# Mutations at the interface between a minibinder and an AsnC family regulator

The target was an AsnC family transcriptional regulator from Euzebya, or possibly one domain of it: MDERLLDETNRQLLAALQRDGRASYRELGDLVGLSPPAVADRIKRLEEAGVIVGYRAIIDLEKVGRPLMATVRVGPTTKEECDRLEAWAAEQASVLRCWRVTGEDCYHMVVAVSGPTELHHLLDGVMEYGPSNTSLVLSQPFDHAIVEPYVPADDVV

The starting design was an 89-residue minibinder: SNSKDLLHLKNELTAYLAEYIYLMRKKGYNSLDDFIDKEESFDVDGNHVEIEQIDKKGDLYEFEIIIIRGDEKRVHYATMDKNLQVSIK

Co-folded model of the target and the binder:
């Protein structure tokens, strides 16, 4: 990886794109002091290197009818149960994120459902793959923060 | 059988508590400490559900959950701990 890939200009572009993924190359160029073609080239390099993996709309879950959020932890005990749970969870529209972590409850999921009927059915479905524990979401103080690249002290420009 | 029925009940009550919490948040209550003595009701799948937070002992929040379907009435008690995990009493 080219060390200059995360120079000050590209870090500013990454921050700006995280705030507004639809920012034009002209707007970004004005921010960083570059022409639109130079910005486009830098962004293309970030995408090709896999630093930018994609762009997505950010959706308000309540406004799209999924106001109930929970975290669900599941502890399948066999490889077959793990594989089946992963496949099953990937098909559930309510499952927004799924991690395999260390420990007995090795699958952690974030879910958003339309109401208590959907949550009840989801939890009963999860139970087929192992013991589960559910924590209900009271609030979400923030959704996500801007990711700043780590810069070692000797690389500060 | 009996332990599986208890797990299905836990899932049902967890889902009802999720709706109760949502309704409390819509009223501007954002902490379990704010829910004390707050009652809410809703209908789901032919059940009329009434939930009230009735007690707090340390970090355990206690709820009464009444489920009415026709002439049948079920009364359950559940707790949430500080990690918002639900347990059936």
């Amino acid at each position: 990886m080219d060390e200059r890939l995360l120079d000050e200009t590209n870090r500013q572009l990454l921050a700006a794109l995280q705030r507004d993924g639809r920012a034009s190359y002209r707007e970004l160029g004005d921010l960083v002091g570059l022409s639109p073609p130079a910005v486009a080239d830098r962004i293309k390099r970030l995408e090709e290197a896999g630093v930018i993996v994609g762009y997505r709309a950010i959706i308000d879950l309540e406004k799209v009818g999924r106001p109930l959020m929970a975290t669900v932890r599941v502890g399948p005990t066999t490889k077959e149960e793990c594989d089946r749970l992963e496949a099953w969870a990937a098909e559930q529209a309510s499952v927004l994120r799924c991690w395999r972590v260390t420990g007995e409850d090795c699958y952690h999921m974030v879910v958003a459902v339309s109401g208590p009927t959907e949550l009840h059915h989801l939890l009963d479905g999860v139970m087929e793959y192992g013991p589960s524990n559910t924590s209900l979401v009271l609030s979400q103080p923030f959704d996500h923060a801007i990711v700043e690249p780590y810069v070692p002290a000797d690389d500060v420009v | 059988s009996n332990s599986k029925d208890l797990l299905h009940l836990k899932n049902e009550l967890t889902a009802y508590l999720a709706e109760y919490i949502y309704l409390m948040r819509k009223k501007g209550y954002n902490s379990l400490d704010d829910f004390i003595d707050k009652e809410e009701s809703f209908d789901v799948d032919g059940n009329h559900v009434e939930i009230e937070q009735i007690d707090k002992k340390g970090d355990l929040y206690e709820f009464e959950i009444i489920i009415i379907r026709g002439d049948e009435k079920r009364v359950h008690y559940a707790t949430m701990d500080k990690n918002l995990q639900v347990s059936i009493k």

The site comprised a helical stretch of the target from Pro116 to Glu128, a neighbouring strand and loop from Asn133 to Leu138, and a patch around Glu62 and Leu68. The binder laid its first helix across this surface, with further contacts from its strands and loops. All structures and outcomes here come from a prediction model, and real binding may differ. Each trial mutated the incumbent, the best design so far, and was compared with it.

## The first helix and the target's strand

In the first trial, I21V+L32F ranked about level with the starting design. Binder Ile21, in the first helix, had packed against target Leu136 and Leu138, which the shorter valine only grazed. In the binder's loop, Phe32 made no steady contact and Phe35 lost Leu138. This thinner packing had little apparent cost, and the incumbent stayed.

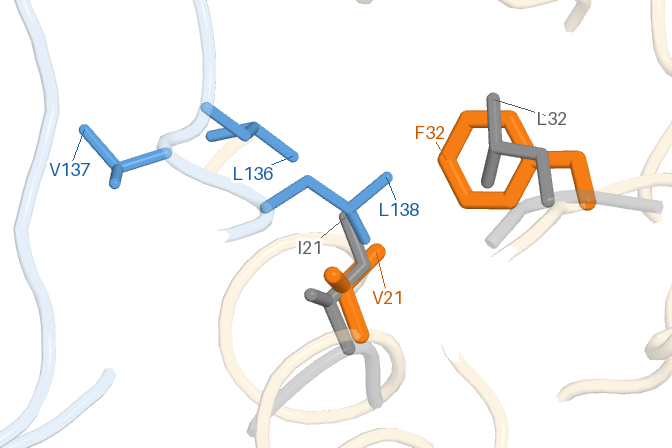
I21V+L32F near target Leu136, Val137 and Leu138, with old side chains in gray, new ones in orange and target residues in blue. The close-ups each come from a single predicted structure, whose polar contacts are dashed; the text follows the consensus of the predictions, so the two can differ.

E12Y+L17Y ranked worse. Binder Tyr12 lay against target His120 as the glutamate had, while Tyr17 gave up a faint contact with target Leu136, and binder Phe35 again left Leu138. Neither ring found a new partner, although the cost could not be assigned to one of them.

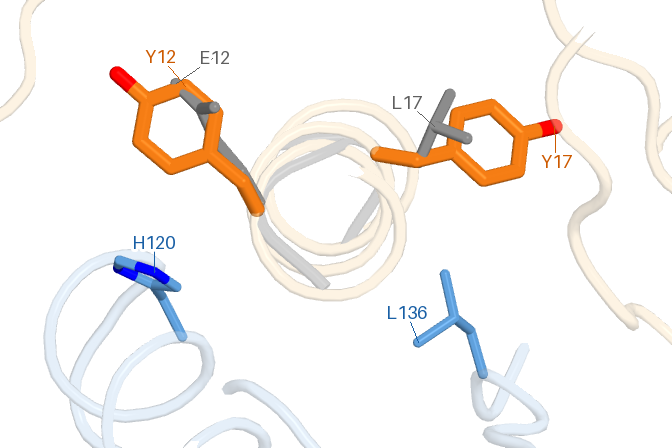
E12Y+L17Y with target His120 and Leu136.

I21L+L32F left the ranking essentially unchanged and was not kept. Binder Leu21 held target Leu136 but not Leu138, and Phe32 again had no stable partner. Position 21 thus seemed tolerant of different aliphatic shapes.

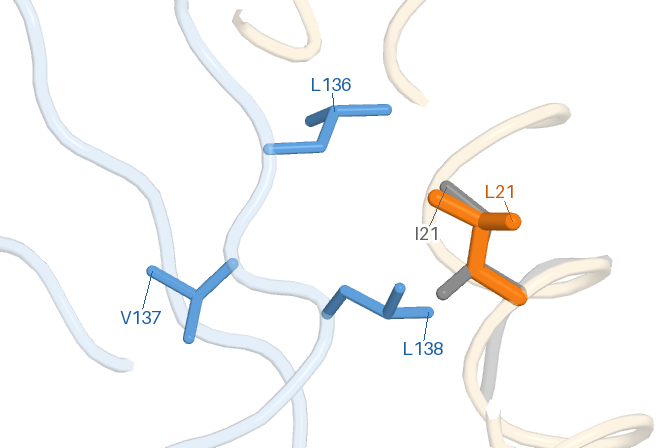
I21L beside target Leu136, Val137 and Leu138.

N11I+R25F ranked far worse, and the model could not place the binder with confidence. Binder Asn11 had hydrogen-bonded to target Asp124 and the backbone of Leu123, and binder Arg25 to the backbone of target Leu138. Neither isoleucine nor phenylalanine can donate such bonds from its side chain, so losing either anchor, or both, may have unsettled the helix.

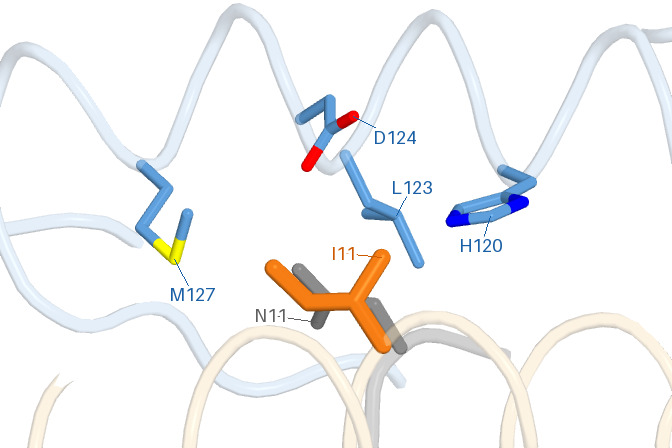
N11I among target His120, Leu123, Asp124 and Met127.

## The rim of the interface

The combination L7Y+E19I+V44S+Q85D also ranked worse. On the binder's helix, Tyr7 still packed against target Met127, and Ile19 added Leu68 to its contact with Pro116. On the binder's strands, Asp85 turned a hydrogen bond with target Arg73 into a salt bridge and also bonded to Ser135, whereas Ser44 only brushed the Pro116 that valine had covered. That weaker packing may have contributed, but the contacts, mostly gains, did not clearly explain the result.

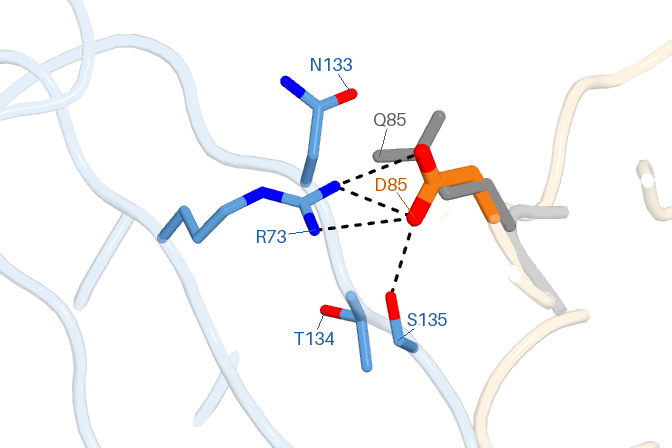
Q85D with target Arg73, Asn133, Thr134 and Ser135.

With K4N+L32Y, the design ranked worse than the incumbent. Binder Lys4, at the start of the helix, had rested on target Met127, and the shorter asparagine made no lasting contact. Binder Tyr32 packed on target Leu138, which leucine had hardly reached, but the pair was still a net loss.

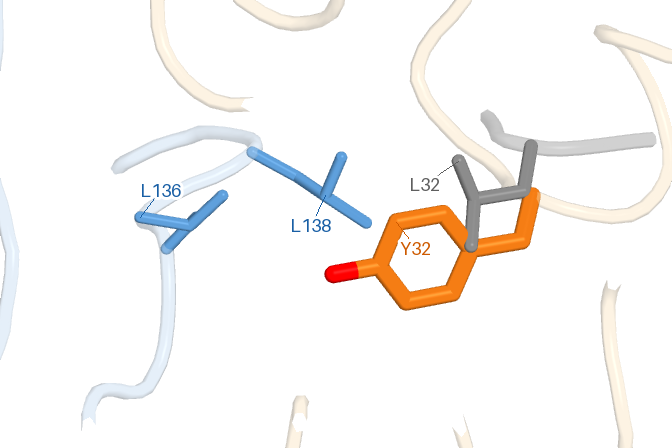
L32Y near target Leu136 and Leu138.

L32Q+D45T ranked worse as well. In the binder's loops, Gln32 lost its slight contact with target Leu138, as Phe35 lost its firmer one, and Thr45 kept the hydrogen bond to target Thr117 without the aspartate's packing. Binder Lys4 gained a salt bridge to target Glu128, and Gln85 a contact with Asn133. A polar residue at 32 may have disturbed the loop's hydrophobic packing, though this was not tested alone.

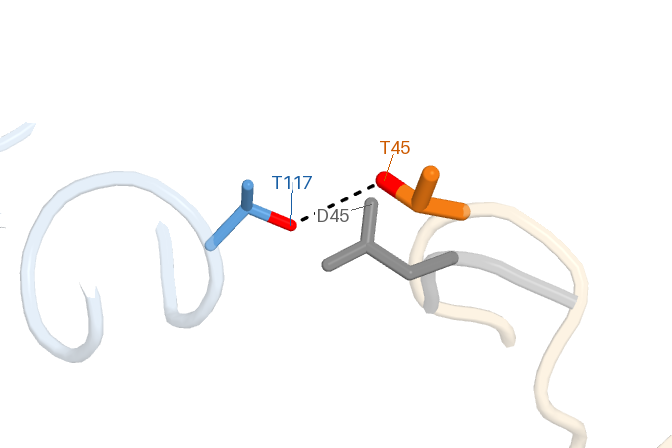
D45T beside target Thr117.

E19G+K26H made no appreciable difference to the ranking, and the starting design remained the incumbent. Binder Gly19 gave up most of the glutamate's contact with target Pro116, and His26 lost the lysine's salt bridge to target Glu62. Both interactions appeared dispensable, perhaps because exposed contacts compete with water.

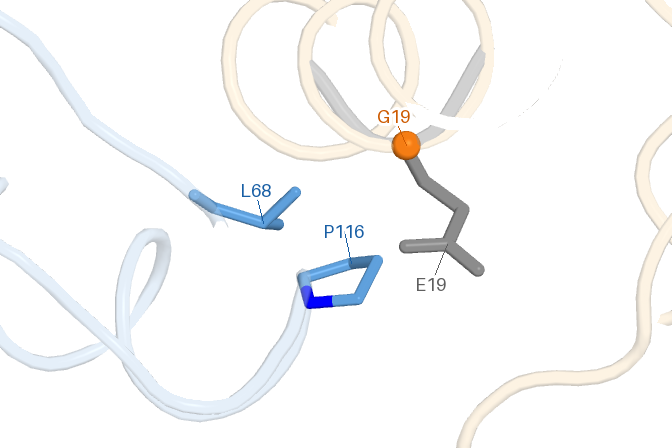
E19G near target Leu68 and Pro116.

## The target's helix

H8N+E12N+E19Y+R25W ranked worse. Binder His8 had hydrogen-bonded to target Asp124 and packed on Met127, but asparagine scarcely reached either. Binder Asn12, Tyr19 and Trp25 preserved their predecessors' contacts with target His120, Pro116 and Leu138, respectively. Despite some gains elsewhere, binder Thr14 lost target Thr134, Ala18 lost Leu136 and Phe35 lost Leu138, suggesting that the binder sat less snugly against the strand.

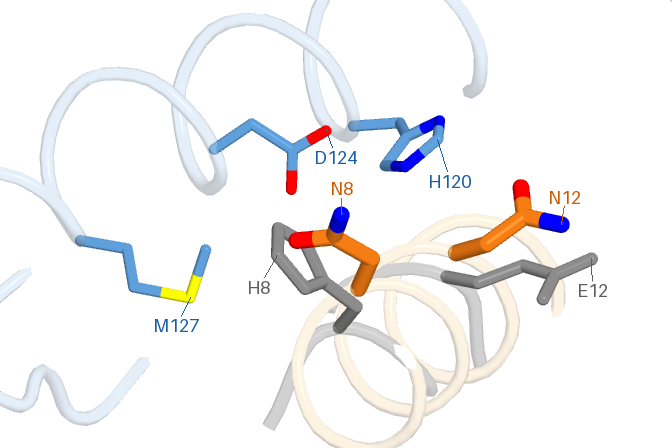
H8N+E12N facing target His120, Asp124 and Met127.

I21L+V44D ranked better and became the incumbent. Binder Leu21 packed against both target Leu136 and Leu138. Asp44, on the binder's first strand, retained the contact with target Pro116 and added hydrogen bonds to the backbone and side chain of Thr117, taking over from binder Asp45. Binder Tyr16 also gained Pro116. A carboxylate suits the start of a helix, where backbone amides lack partners. Since I21L had brought no gain alongside L32F, V44D was the likelier cause, although it was not isolated.

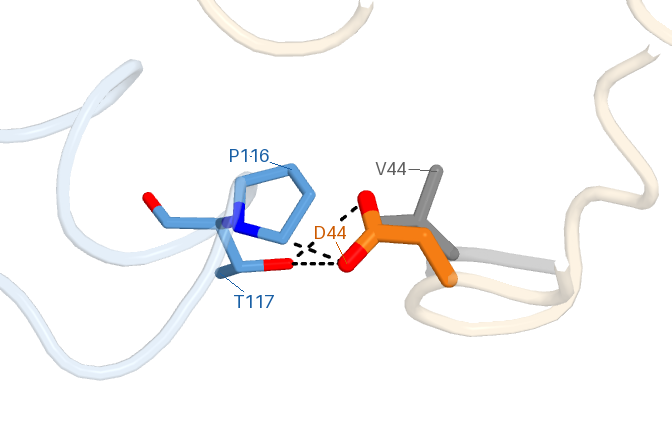
V44D against target Pro116 and Thr117.

K10R+E12L ranked about the same as this new incumbent and was set aside. Binder Arg10 hydrogen-bonded to the backbone of target Ser132, where lysine had only skimmed Asn133, and Leu12 packed on His120 as glutamate had. The extra bond brought no evident benefit.

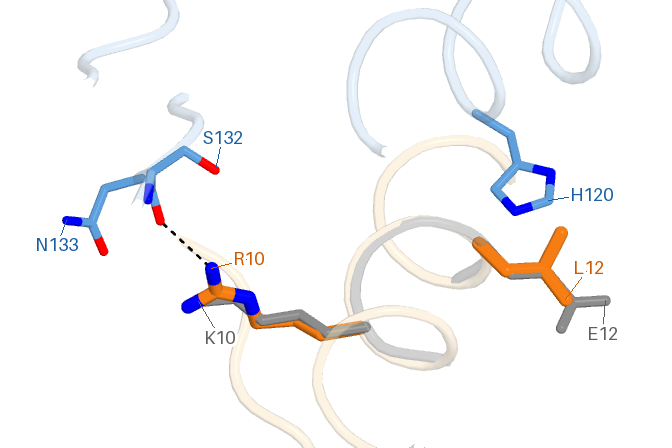
K10R+E12L with target His120, Ser132 and Asn133.

E12K+R25G+F35D+M80Q ranked far worse, leaving no reliable binding pose. Binder Glu12 had packed on target His120 and Phe35 on Leu138, while Arg25 and Met80 made only marginal contacts in this incumbent. Glycine in a helix and polar replacements for two hydrophobic residues could have destabilised the binder itself, but the four effects could not be separated.

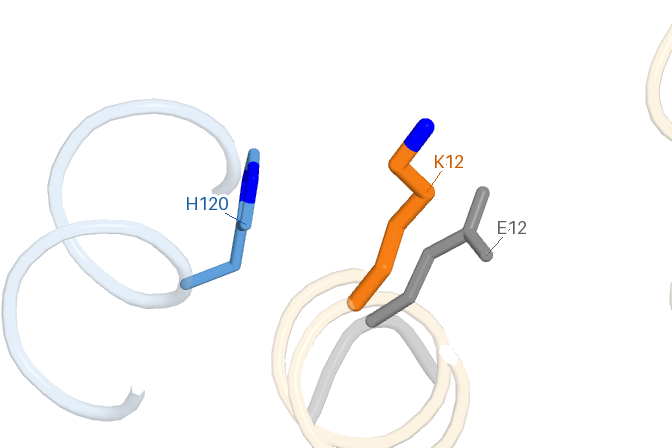
E12K beside target His120.

## The helix's amino end and the binder's edge strand

L7I+K10Y, too, ranked far worse. Binder Ile7 still packed on target Met127, and Tyr10 traded a faint contact with Asn133 for one with Thr134. Further away, binder Asn83 and Leu84 lost backbone hydrogen bonds to target Ser135 and Leu136, though Gln85 gained a bond to Ser135. The strand pairing may have shifted, but the contacts did not account for so large a drop.

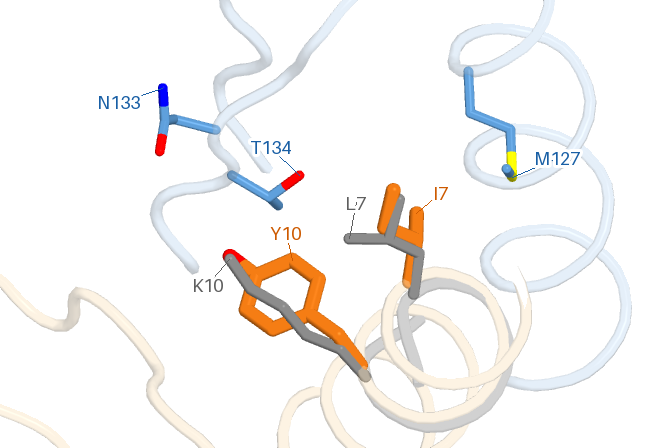
L7I+K10Y near target Met127, Asn133 and Thr134.

For K4I+F35M+D81N+Q85E the ranking barely moved, and the incumbent stood. Binder position 4 remained marginal, position 81 still lacked a partner, and Met35 loosened the contact with target Leu138. Binder Glu85 exchanged packing on target Ser135 for a salt bridge to Arg73. As with Asp85, this charge pair came without an overall gain.

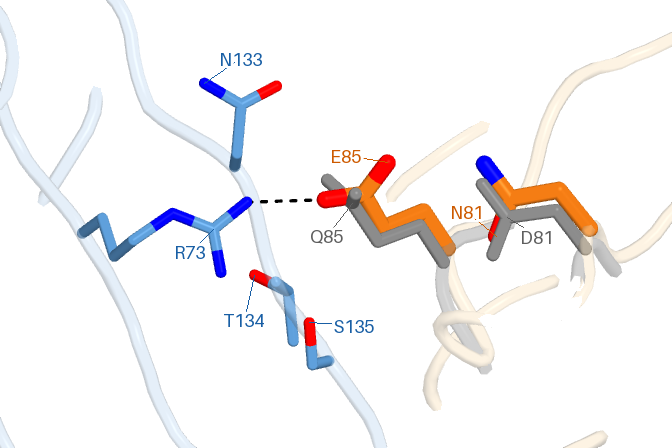
Q85E+D81N with target Arg73, Asn133, Thr134 and Ser135.

H8R+E12L+E19M+L84G ranked better and replaced the incumbent. Binder Arg8 gave up histidine's bond to target Asp124, but kept Met127 and reached Glu128 in a salt bridge. Leu12 stayed on target His120, and Met19 spanned Leu68 and Pro116. Binder Gly84 lost its packing on target Leu136 and Leu138, and the backbone bonds from positions 83 and 84 disappeared. A better fit along the helix may have outweighed these losses, but no single mutation could be credited.

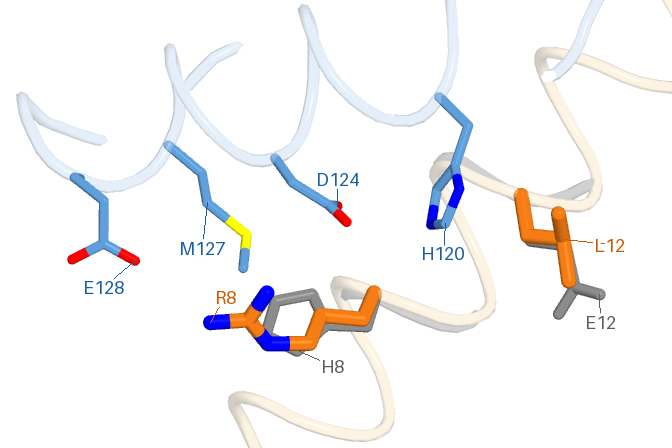
H8R+E12L facing target His120, Asp124, Met127 and Glu128.

## What the target asked of a binder

The best design carried H8R+E12L+E19M+I21L+V44D+L84G and ranked far better than the start, with a confidently predicted interface: SNSKDLLRLKNLLTAYLAMYLYLMRKKGYNSLDDFIDKEESFDDDGNHVEIEQIDKKGDLYEFEIIIIRGDEKRVHYATMDKNGQVSIK

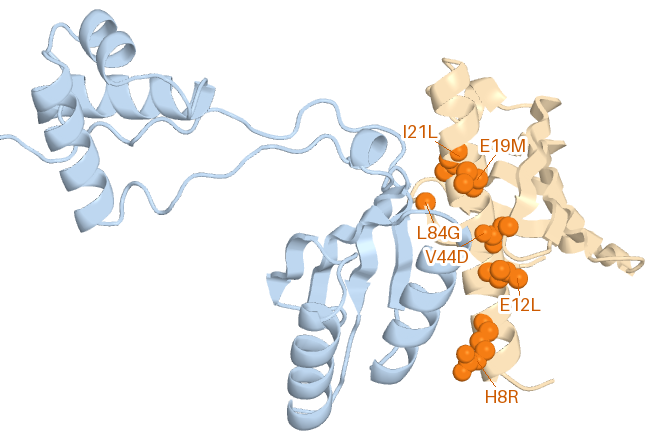
The final complex, with the target in pale blue, the binder in pale orange and side chains that differ from the start as orange spheres.

The predictions favored a binder helix with a largely nonpolar face. Binder Thr14, Ala15 and Ala18 fitted against target Leu119, Leu123 and Leu136, while Tyr22 covered Pro67 and Leu68 and bonded to Glu62, although none of these four positions was varied. Aliphatic or similarly flexible hydrophobic side chains served at binder positions 12, 19 and 21, against target His120, Pro116 and the Leu136/Leu138 pair.

The favored polar groups were binder Asn11 at target Leu123 and Asp124, an aspartate at 44 bonding to Thr117, and long basic side chains at 4 and 8 lying over Met127 towards Glu128. Salt bridges to target Glu62 and Arg73, and the backbone pairing with its strand, appeared optional.

On evidence drawn entirely from combined mutations, the predictions disfavored replacing Asn11 and Arg25 with hydrophobic residues, shortening positions 4 or 8 to asparagine, placing tyrosine at 7, 10 or 17, and putting polar residues at 32 or 35 in the binder's loop.